# Refining a minibinder against a bacterial GIY-YIG domain protein

The target was a bacterial protein containing a GIY-YIG domain, shown here as a sequence that may cover only that domain.

Target sequence: MNKGLYILKIRLKEGQEIAVGALGSAYFPSGLYVYVGSAQKGLKARIKRHLARHKRLFWHIDYLLEKAEVIGIESLAGSKEKECVLSQKFCHSGGKVVMKGFGASDCSCPTHLYYLGHPSSE

The starting design was a 75-residue minibinder: QVEIDFENMHVTIEVYEEDGVIRLNIELENKGSQKGSEKEIKKLLKYVEKELKAQGFSDEIIEDVKDMIYFFFSP

Modelled complex:
Amino acid sequence: MNKGLYILKIRLKEGQEIAVGALGSAYFPSGLYVYVGSAQKGLKARIKRHLARHKRLFWHIDYLLEKAEVIGIESLAGSKEKECVLSQKFCHSGGKVVMKGFGASDCSCPTHLYYLGHPSSE
Amino acid sequence: QVEIDFENMHVTIEVYEEDGVIRLNIELENKGSQKGSEKEIKKLLKYVEKELKAQGFSDEIIEDVKDMIYFFFSP
Repeated sequence: MNKGLYILKIRLKEGQEIAVGALGSAYFPSGLYVYVGSAQKGLKARIKRHLARHKRLFWHIDYLLEKAEVIGIESLAGSKEKECVLSQKFCHSGGKVVMKGFGASDCSCPTHLYYLGHPSSE
Repeated sequence: QVEIDFENMHVTIEVYEEDGVIRLNIELENKGSQKGSEKEIKKLLKYVEKELKAQGFSDEIIEDVKDMIYFFFSP
């Protein structure tokens, strides 16, 4: 699959202040996060870059992933327009916004990163 | 759902349909403090391929899964 939507499932072990490029700093509580993205081509290469440990800090997600780790990946077919729809599902499912505008520079969504809290089964 | 434990590498793989869309979900965990060696990762990929073929997954899905596993565990 060379284009589509993806969801990164992210764990931050310790709550901390994180500076996210020009977006500024915010407190990120410990726990689980989901990040929604898309690619028109090079979907696997995009995901590979997110998983890389040594990369230039460019996207907002790069700053979070310096402190946190990816623990899951989901991919699915969908257009760029569906990225915001997929992101909004997490908001409606109780996801919390930690930083407005995260990953959403060209989108009407408030954020593409949602905090889900602590896994109760862990 | 396919679940594989190999050394300190734990992988869960699920392919399902939701709202007419095929979704590929991969959960990944490195249980140790160190990354797997290239040999250990390649052995894991062989186990994953064998199991997914037995479950009837398409070659395209199997290759996508293997690539994501490699990307995650590779140093």

The target's site combined an exposed strand, running from Glu69 to Leu76, with a helical face bearing Lys44, Ile47, Lys48 and Leu51. The binder's third strand paired with that strand through backbone hydrogen bonds, while its second helix lay against the helical face.

All structures and outcomes here were computed, and no affinity was measured. Each variant was built from the running best and compared with it.

## 1. Position 26

The first edit changed isoleucine 26 to leucine in the binder's third strand, where the backbone hydrogen-bonded to the target's Ile73. The modelled interface was plausibly as stable as before, and the starting design stayed.

Leu26 kept the bond, as a similar side chain easily could. Elsewhere, the binder's Asp19 lost its salt bridge to the target's Lys89, and its Lys35 left the target's Arg53, at no evident cost.

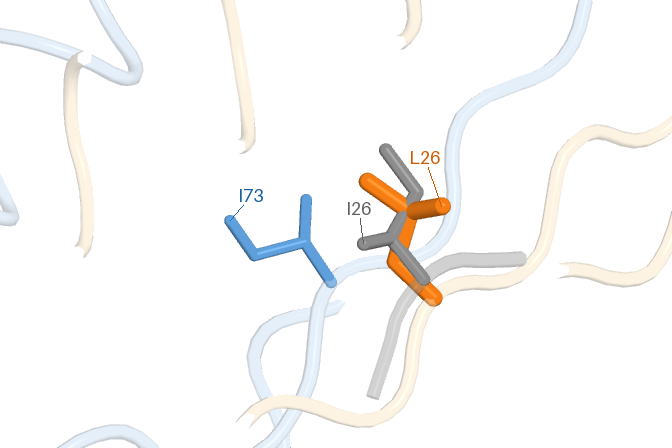
Isoleucine 26 to leucine beside Ile73, with the old side chain gray, the new one orange and target residues blue. The close-ups each come from a single predicted structure, whose polar contacts are dashed; only those that persist from model to model count as bonds in the text.

## 2. Positions 27, 71 and 72

This variant combined glutamate 27 to aspartate, phenylalanine 71 to isoleucine and phenylalanine 72 to tyrosine. Glu27, in the third strand, had formed a salt bridge with the target's Lys9. In the second helix, Phe71 had rested against the target's Lys44 and Lys48, and Phe72 against its Leu51. If tested, the variant was predicted to come out ahead, and it became the running best.

Asp27 kept the salt bridge, Ile71 met the target's Lys48 and Leu51, and Tyr72 hydrogen-bonded to the target's Glu69 and Val70 backbone. Tyrosine's hydroxyl offers bonds that phenylalanine cannot, which may have helped, but no edit could be credited alone.

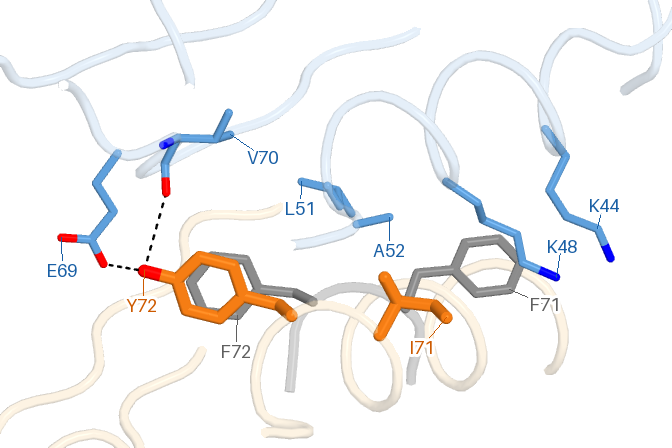
Phenylalanine 71 to isoleucine and phenylalanine 72 to tyrosine, with the target's Lys44, Lys48, Leu51, Glu69 and Val70.

## 3. Position 50

Changing lysine 50 to arginine altered a residue in the binder's first helix that had no lasting contact with the target. The edit was expected to leave affinity intact and was not kept.

Arg50 also stayed clear, so exchanging positive side chains here probably meant little to the interface.

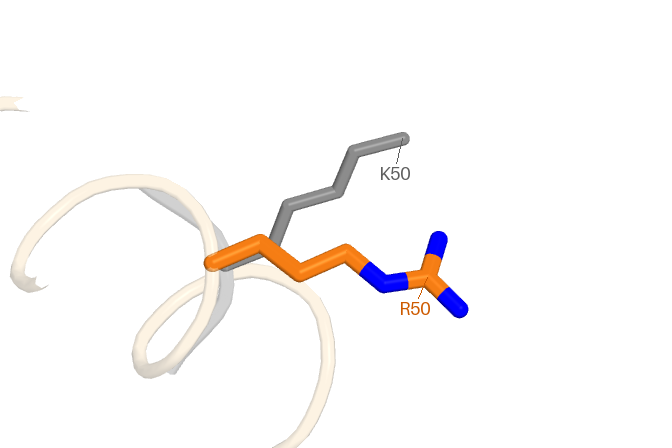
Lysine 50 to arginine, with no target residue close enough to draw.

## 4. Position 25

Next came asparagine 25 to threonine. In the binder's third strand, Asn25 had hydrogen-bonded to the target's Lys9 and leaned on its Glu74. The predicted interface was much less stable, and the edit was dropped.

The binder could not be placed reliably, so its new contacts were unknown. Threonine suits strands, but its short, branched side chain may have been unable to replace the amide's bond.

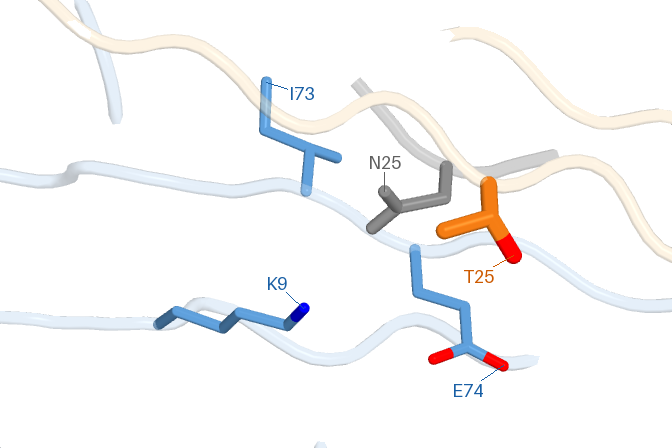
Asparagine 25 to threonine, with the target's Lys9, Ile73 and Glu74.

## 5. Position 25

The binder residue that met the target's Lys9 and Glu74 was edited again, this time asparagine 25 to glutamine. The variant was predicted to fall behind the running best and was set aside.

Gln25 only grazed the target's Lys9, Ile73 and Glu74, and the binder's Tyr72 lost its bond to the target's Val70 backbone. Glutamine carries the same amide on a longer chain. Together with threonine, it suggested that both the group and its reach mattered.

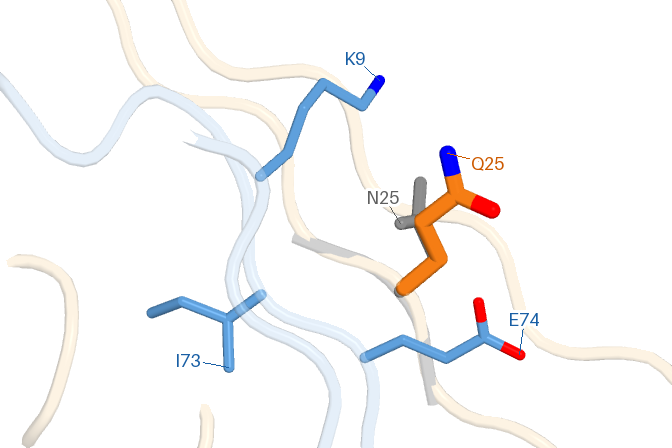
Asparagine 25 to glutamine, with the target's Lys9, Ile73 and Glu74.

## 6. Position 30

The edit asparagine 30 to aspartate added a negative charge to a third-strand residue with no steady hold on the target. It was expected to lower affinity sharply and was discarded.

No dependable binding arrangement emerged, and the contacts did not explain why.

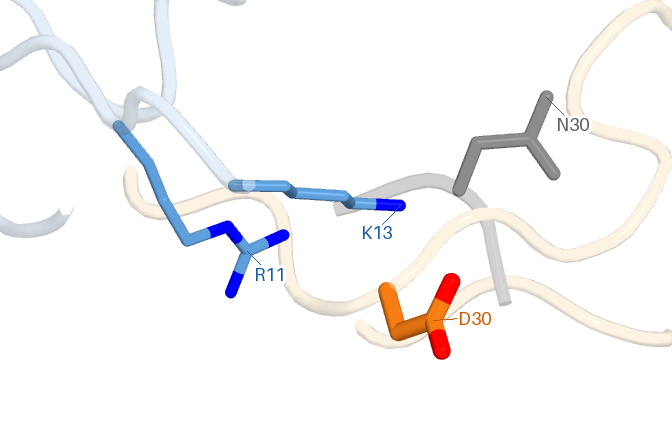
Asparagine 30 to aspartate, overlaid on the earlier design's pose, with the target's Arg11 and Lys13.

## 7. Position 75

At the binder's C-terminus, proline 75 to glutamine replaced a residue that had only brushed the target's Arg53. The modelled interface was far more stable, making this variant the running best.

Gln75 settled against the target's Leu51. The binder's Leu28, Asp64 and Ile71 gained packing with the target's Ile73, Met1 and Lys44, respectively. Other contacts lapsed, including Ile71's with Leu51. Replacing proline's rigid ring with a longer, flexible side chain may have let the tail reach Leu51 and the helix reseat.

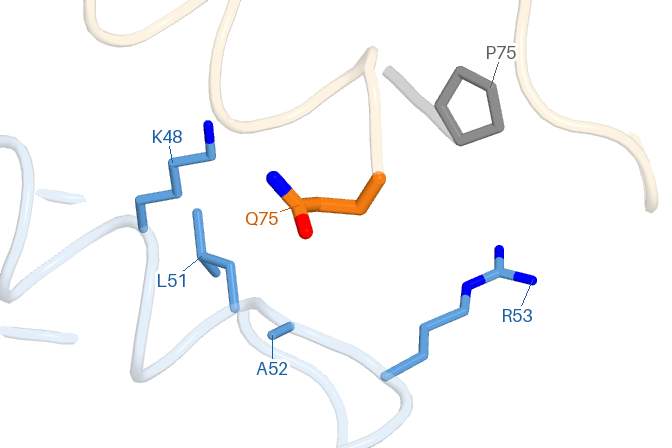
Proline 75 to glutamine, with the old binder overlaid on the new pose beside the target's Lys48, Leu51, Ala52 and Arg53.

## 8. Position 24

The edit leucine 24 to isoleucine fell in the binder's third strand, at a backbone hydrogen bond with the target's Ser75. The variant was predicted to come out level with the running best, which stayed.

Ile24 preserved the bond. Because the contact used the main chain, either hydrophobic isomer could probably serve.

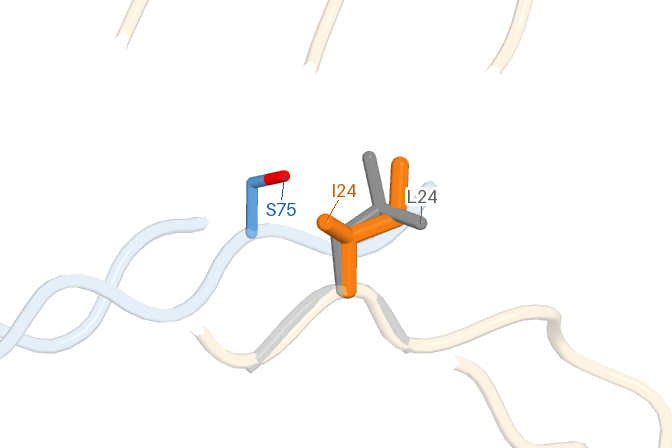
Leucine 24 to isoleucine beside the target's Ser75.

## 9. Position 65

In the binder's second helix, valine 65 to alanine trimmed a side chain that had no regular target contact. The edit was expected to raise affinity and was carried forward.

Ala65 made no steady contact either, but the binder's Asp64 and Met68 gained packing against the target's Lys44, and its Arg23 against the target's Glu74. Alanine is smaller and favors helices more than valine does, so it may have helped indirectly by letting the helix settle.

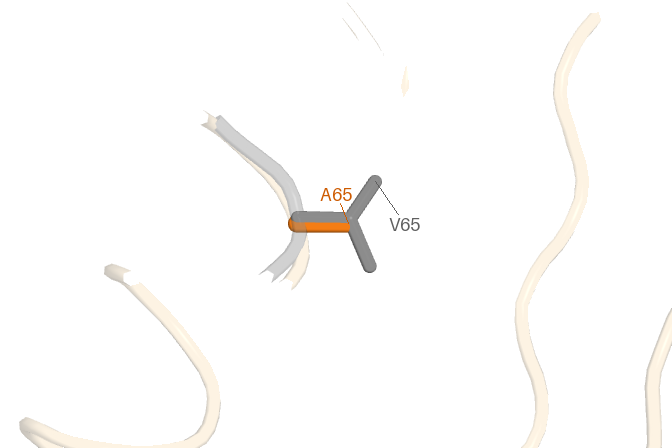
Valine 65 to alanine, with no target residue near enough to show.

## 10. Positions 23, 25 and 75

This variant joined arginine 23 to phenylalanine, asparagine 25 to lysine and glutamine 75 to valine. The third strand's Arg23 had lain against the target's Glu74 and Leu76, forming a salt bridge with the former. Asn25 had engaged the target's Lys9 and Glu74, and the terminal Gln75 its Leu51. The predicted interface was far less stable, and none of the edits was kept.

Phe23 touched the target's Leu76 and Leu86, Lys25 its Glu74, and Val75 its Leu51. The binder's Glu18 gained a salt bridge to the target's Lys89, but position 23's salt bridge and position 25's hydrogen bond vanished. Those losses were plausible causes, though the edits' effects could not be separated.

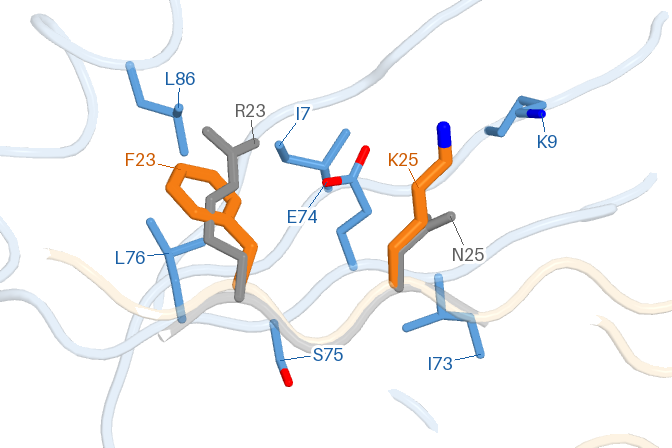
Arginine 23 to phenylalanine and asparagine 25 to lysine, with the target's Lys9, Glu74, Leu76 and Leu86.

## 11. Position 32

The edit glycine 32 to serine lay in a binder loop, at a position without lasting target contact. If tested, the variant was expected to match the running best, so it was not adopted.

Ser32 likewise found no partner, and the loop apparently had room for a small side chain.

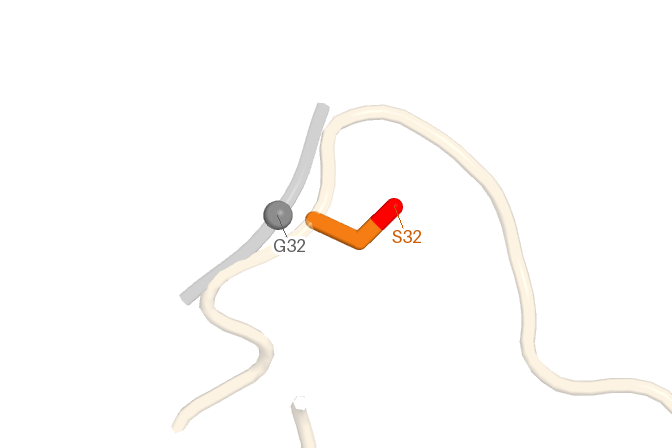
Glycine 32 to serine, with no target residue within drawing range.

## 12. Position 26

The edit isoleucine 26 to leucine returned on the updated binder, whose backbone there still bonded to the target's Ile73. It was predicted to leave affinity intact and was not retained.

Leu26 again held the bond, although the binder's Asp64 stopped packing against the target's Lys44. The strand pairing seemed to accept either residue in both backgrounds.

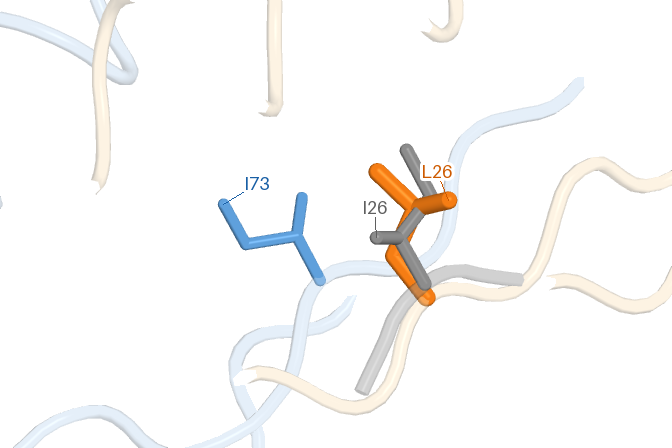
Isoleucine 26 to leucine on the updated binder, beside the target's Ile73.

## 13. Position 23

A single edit, arginine 23 to methionine, replaced the binder residue that bridged to the target's Glu74 and lay along its Leu76. The modelled interface was much less stable, and Arg23 stayed.

Met23 still packed against both residues but could form no salt bridge. The binder's Glu18 again paired with the target's Lys89, while its Met68 left the target's Lys44. As with the phenylalanine variant, the likely lesson was that hydrophobic contact could not replace the charge opposite Glu74.

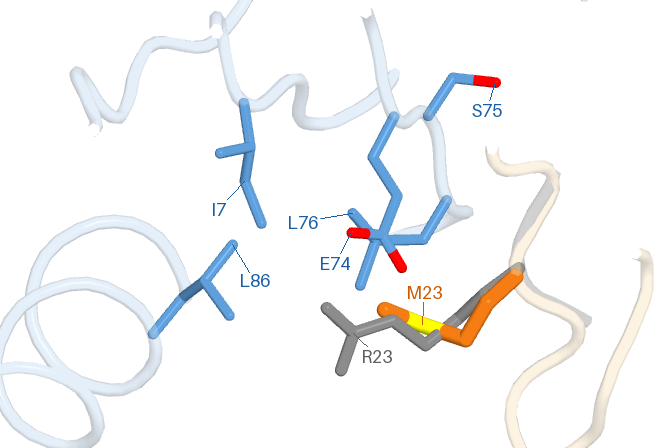
Arginine 23 to methionine, with the target's Ile7, Glu74, Leu76 and Leu86.

## 14. Position 22

The edit isoleucine 22 to proline affected a third-strand residue that skimmed the target's Ser75, Leu76 and Ala77. The variant was predicted to finish level with the running best, which was unchanged.

Pro22 made the same faint contacts. The binder's Tyr16 gained packing on the target's Glu74, while its Arg23 neared the target's similarly charged Lys89. Proline often disrupts strands, but this position lay just outside the backbone pairing with the target, which may explain the tolerance.

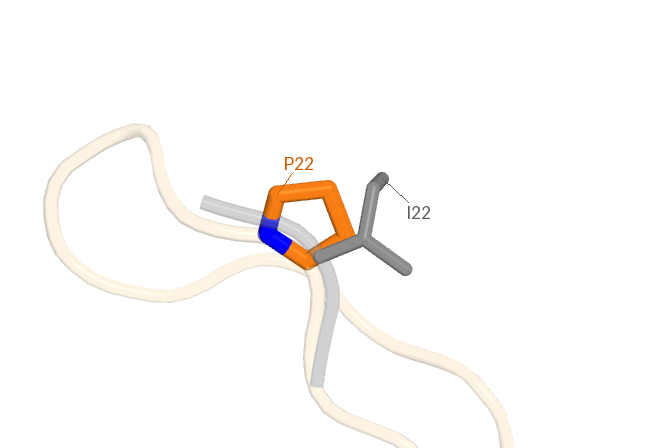
Isoleucine 22 to proline, with no target residue close enough to draw.

## 15. Position 18

In the binder's second strand, glutamate 18 to lysine reversed the charge of a residue in marginal contact with the target's Lys89. Affinity was expected to hold, and the edit was not kept.

Lys18 had no steady partner, and the binder's Tyr16 and Arg23 gained the same contacts as in the preceding variant. Glu18 had probably contributed little.

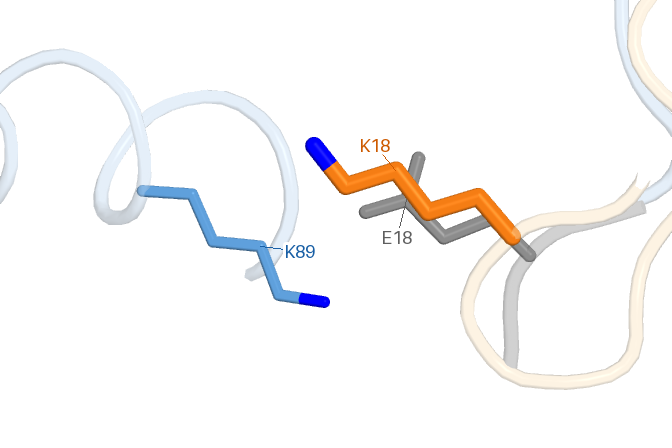
Glutamate 18 to lysine beside the target's Lys89.

## 16. Position 67

The edit aspartate 67 to valine replaced a second-helix residue that both packed against the target's Lys44 and formed a salt bridge with it. The predicted interface was less stable, so Asp67 remained.

Val67 kept only the packing. The binder's Ile71 shifted from the target's Lys44 to its Leu51, and the binder's Glu60 regained a hydrogen bond to the target's Met1 backbone. The lost charge pair was the likely cost, perhaps compounded by valine's poor fit in helices.

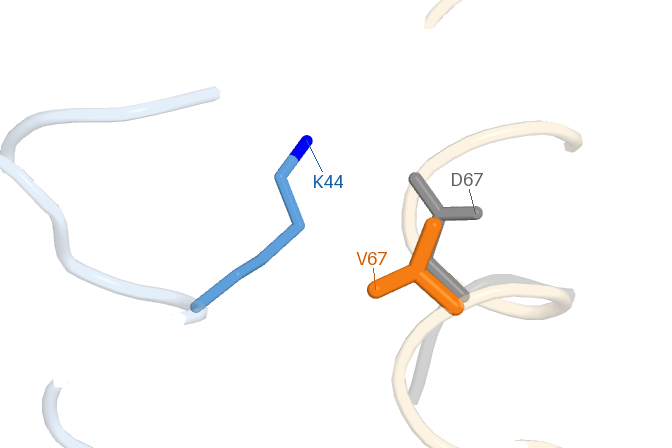
Aspartate 67 to valine beside the target's Lys44.

## What this target wants from a binder

The overall best was variant 9, which carried Asp27, Ala65, Ile71, Tyr72 and Gln75. It had a confidently modelled interface and was predicted to bind far better than the starting design.

Final sequence: QVEIDFENMHVTIEVYEEDGVIRLNIDLENKGSQKGSEKEIKKLLKYVEKELKAQGFSDEIIEDAKDMIYIYFSQ

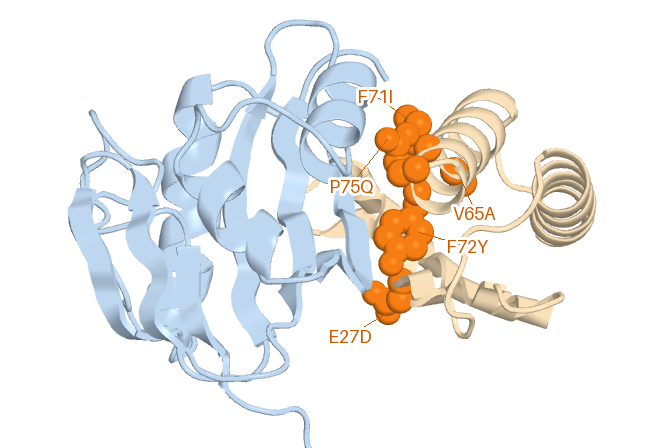
The final complex, with the target pale blue, the binder pale orange and side chains that differ from the start as orange spheres.

The predictions favored a binder strand whose positions 24, 26 and 28 paired with the backbone of the target's Ser75, Ile73 and Ile71. Leucine and isoleucine both served at 24 and 26. The intervening side chains looked more demanding, with positively charged Arg23 facing the target's Glu74 and the short amide of Asn25 bonding to its Lys9. An acid at binder position 27 also paired with that lysine.

Along the binder's second helix, the favored design set acidic Asp64 and Asp67 against the target's Lys44, and hydrophobic Met68 and Ile71 against the surface formed by the target's Lys44, Ile47 and Lys48. The binder's Tyr72 packed on the target's Leu51 and bonded to its Val70 backbone, though its benefit was never isolated. Single edits supported a small alanine at 65 and glutamine over proline at 75.

The predictions argued against trading the binder's charges at 23 or 67 for hydrophobic side chains, replacing Asn25 even with a close relative, or placing aspartate at 30.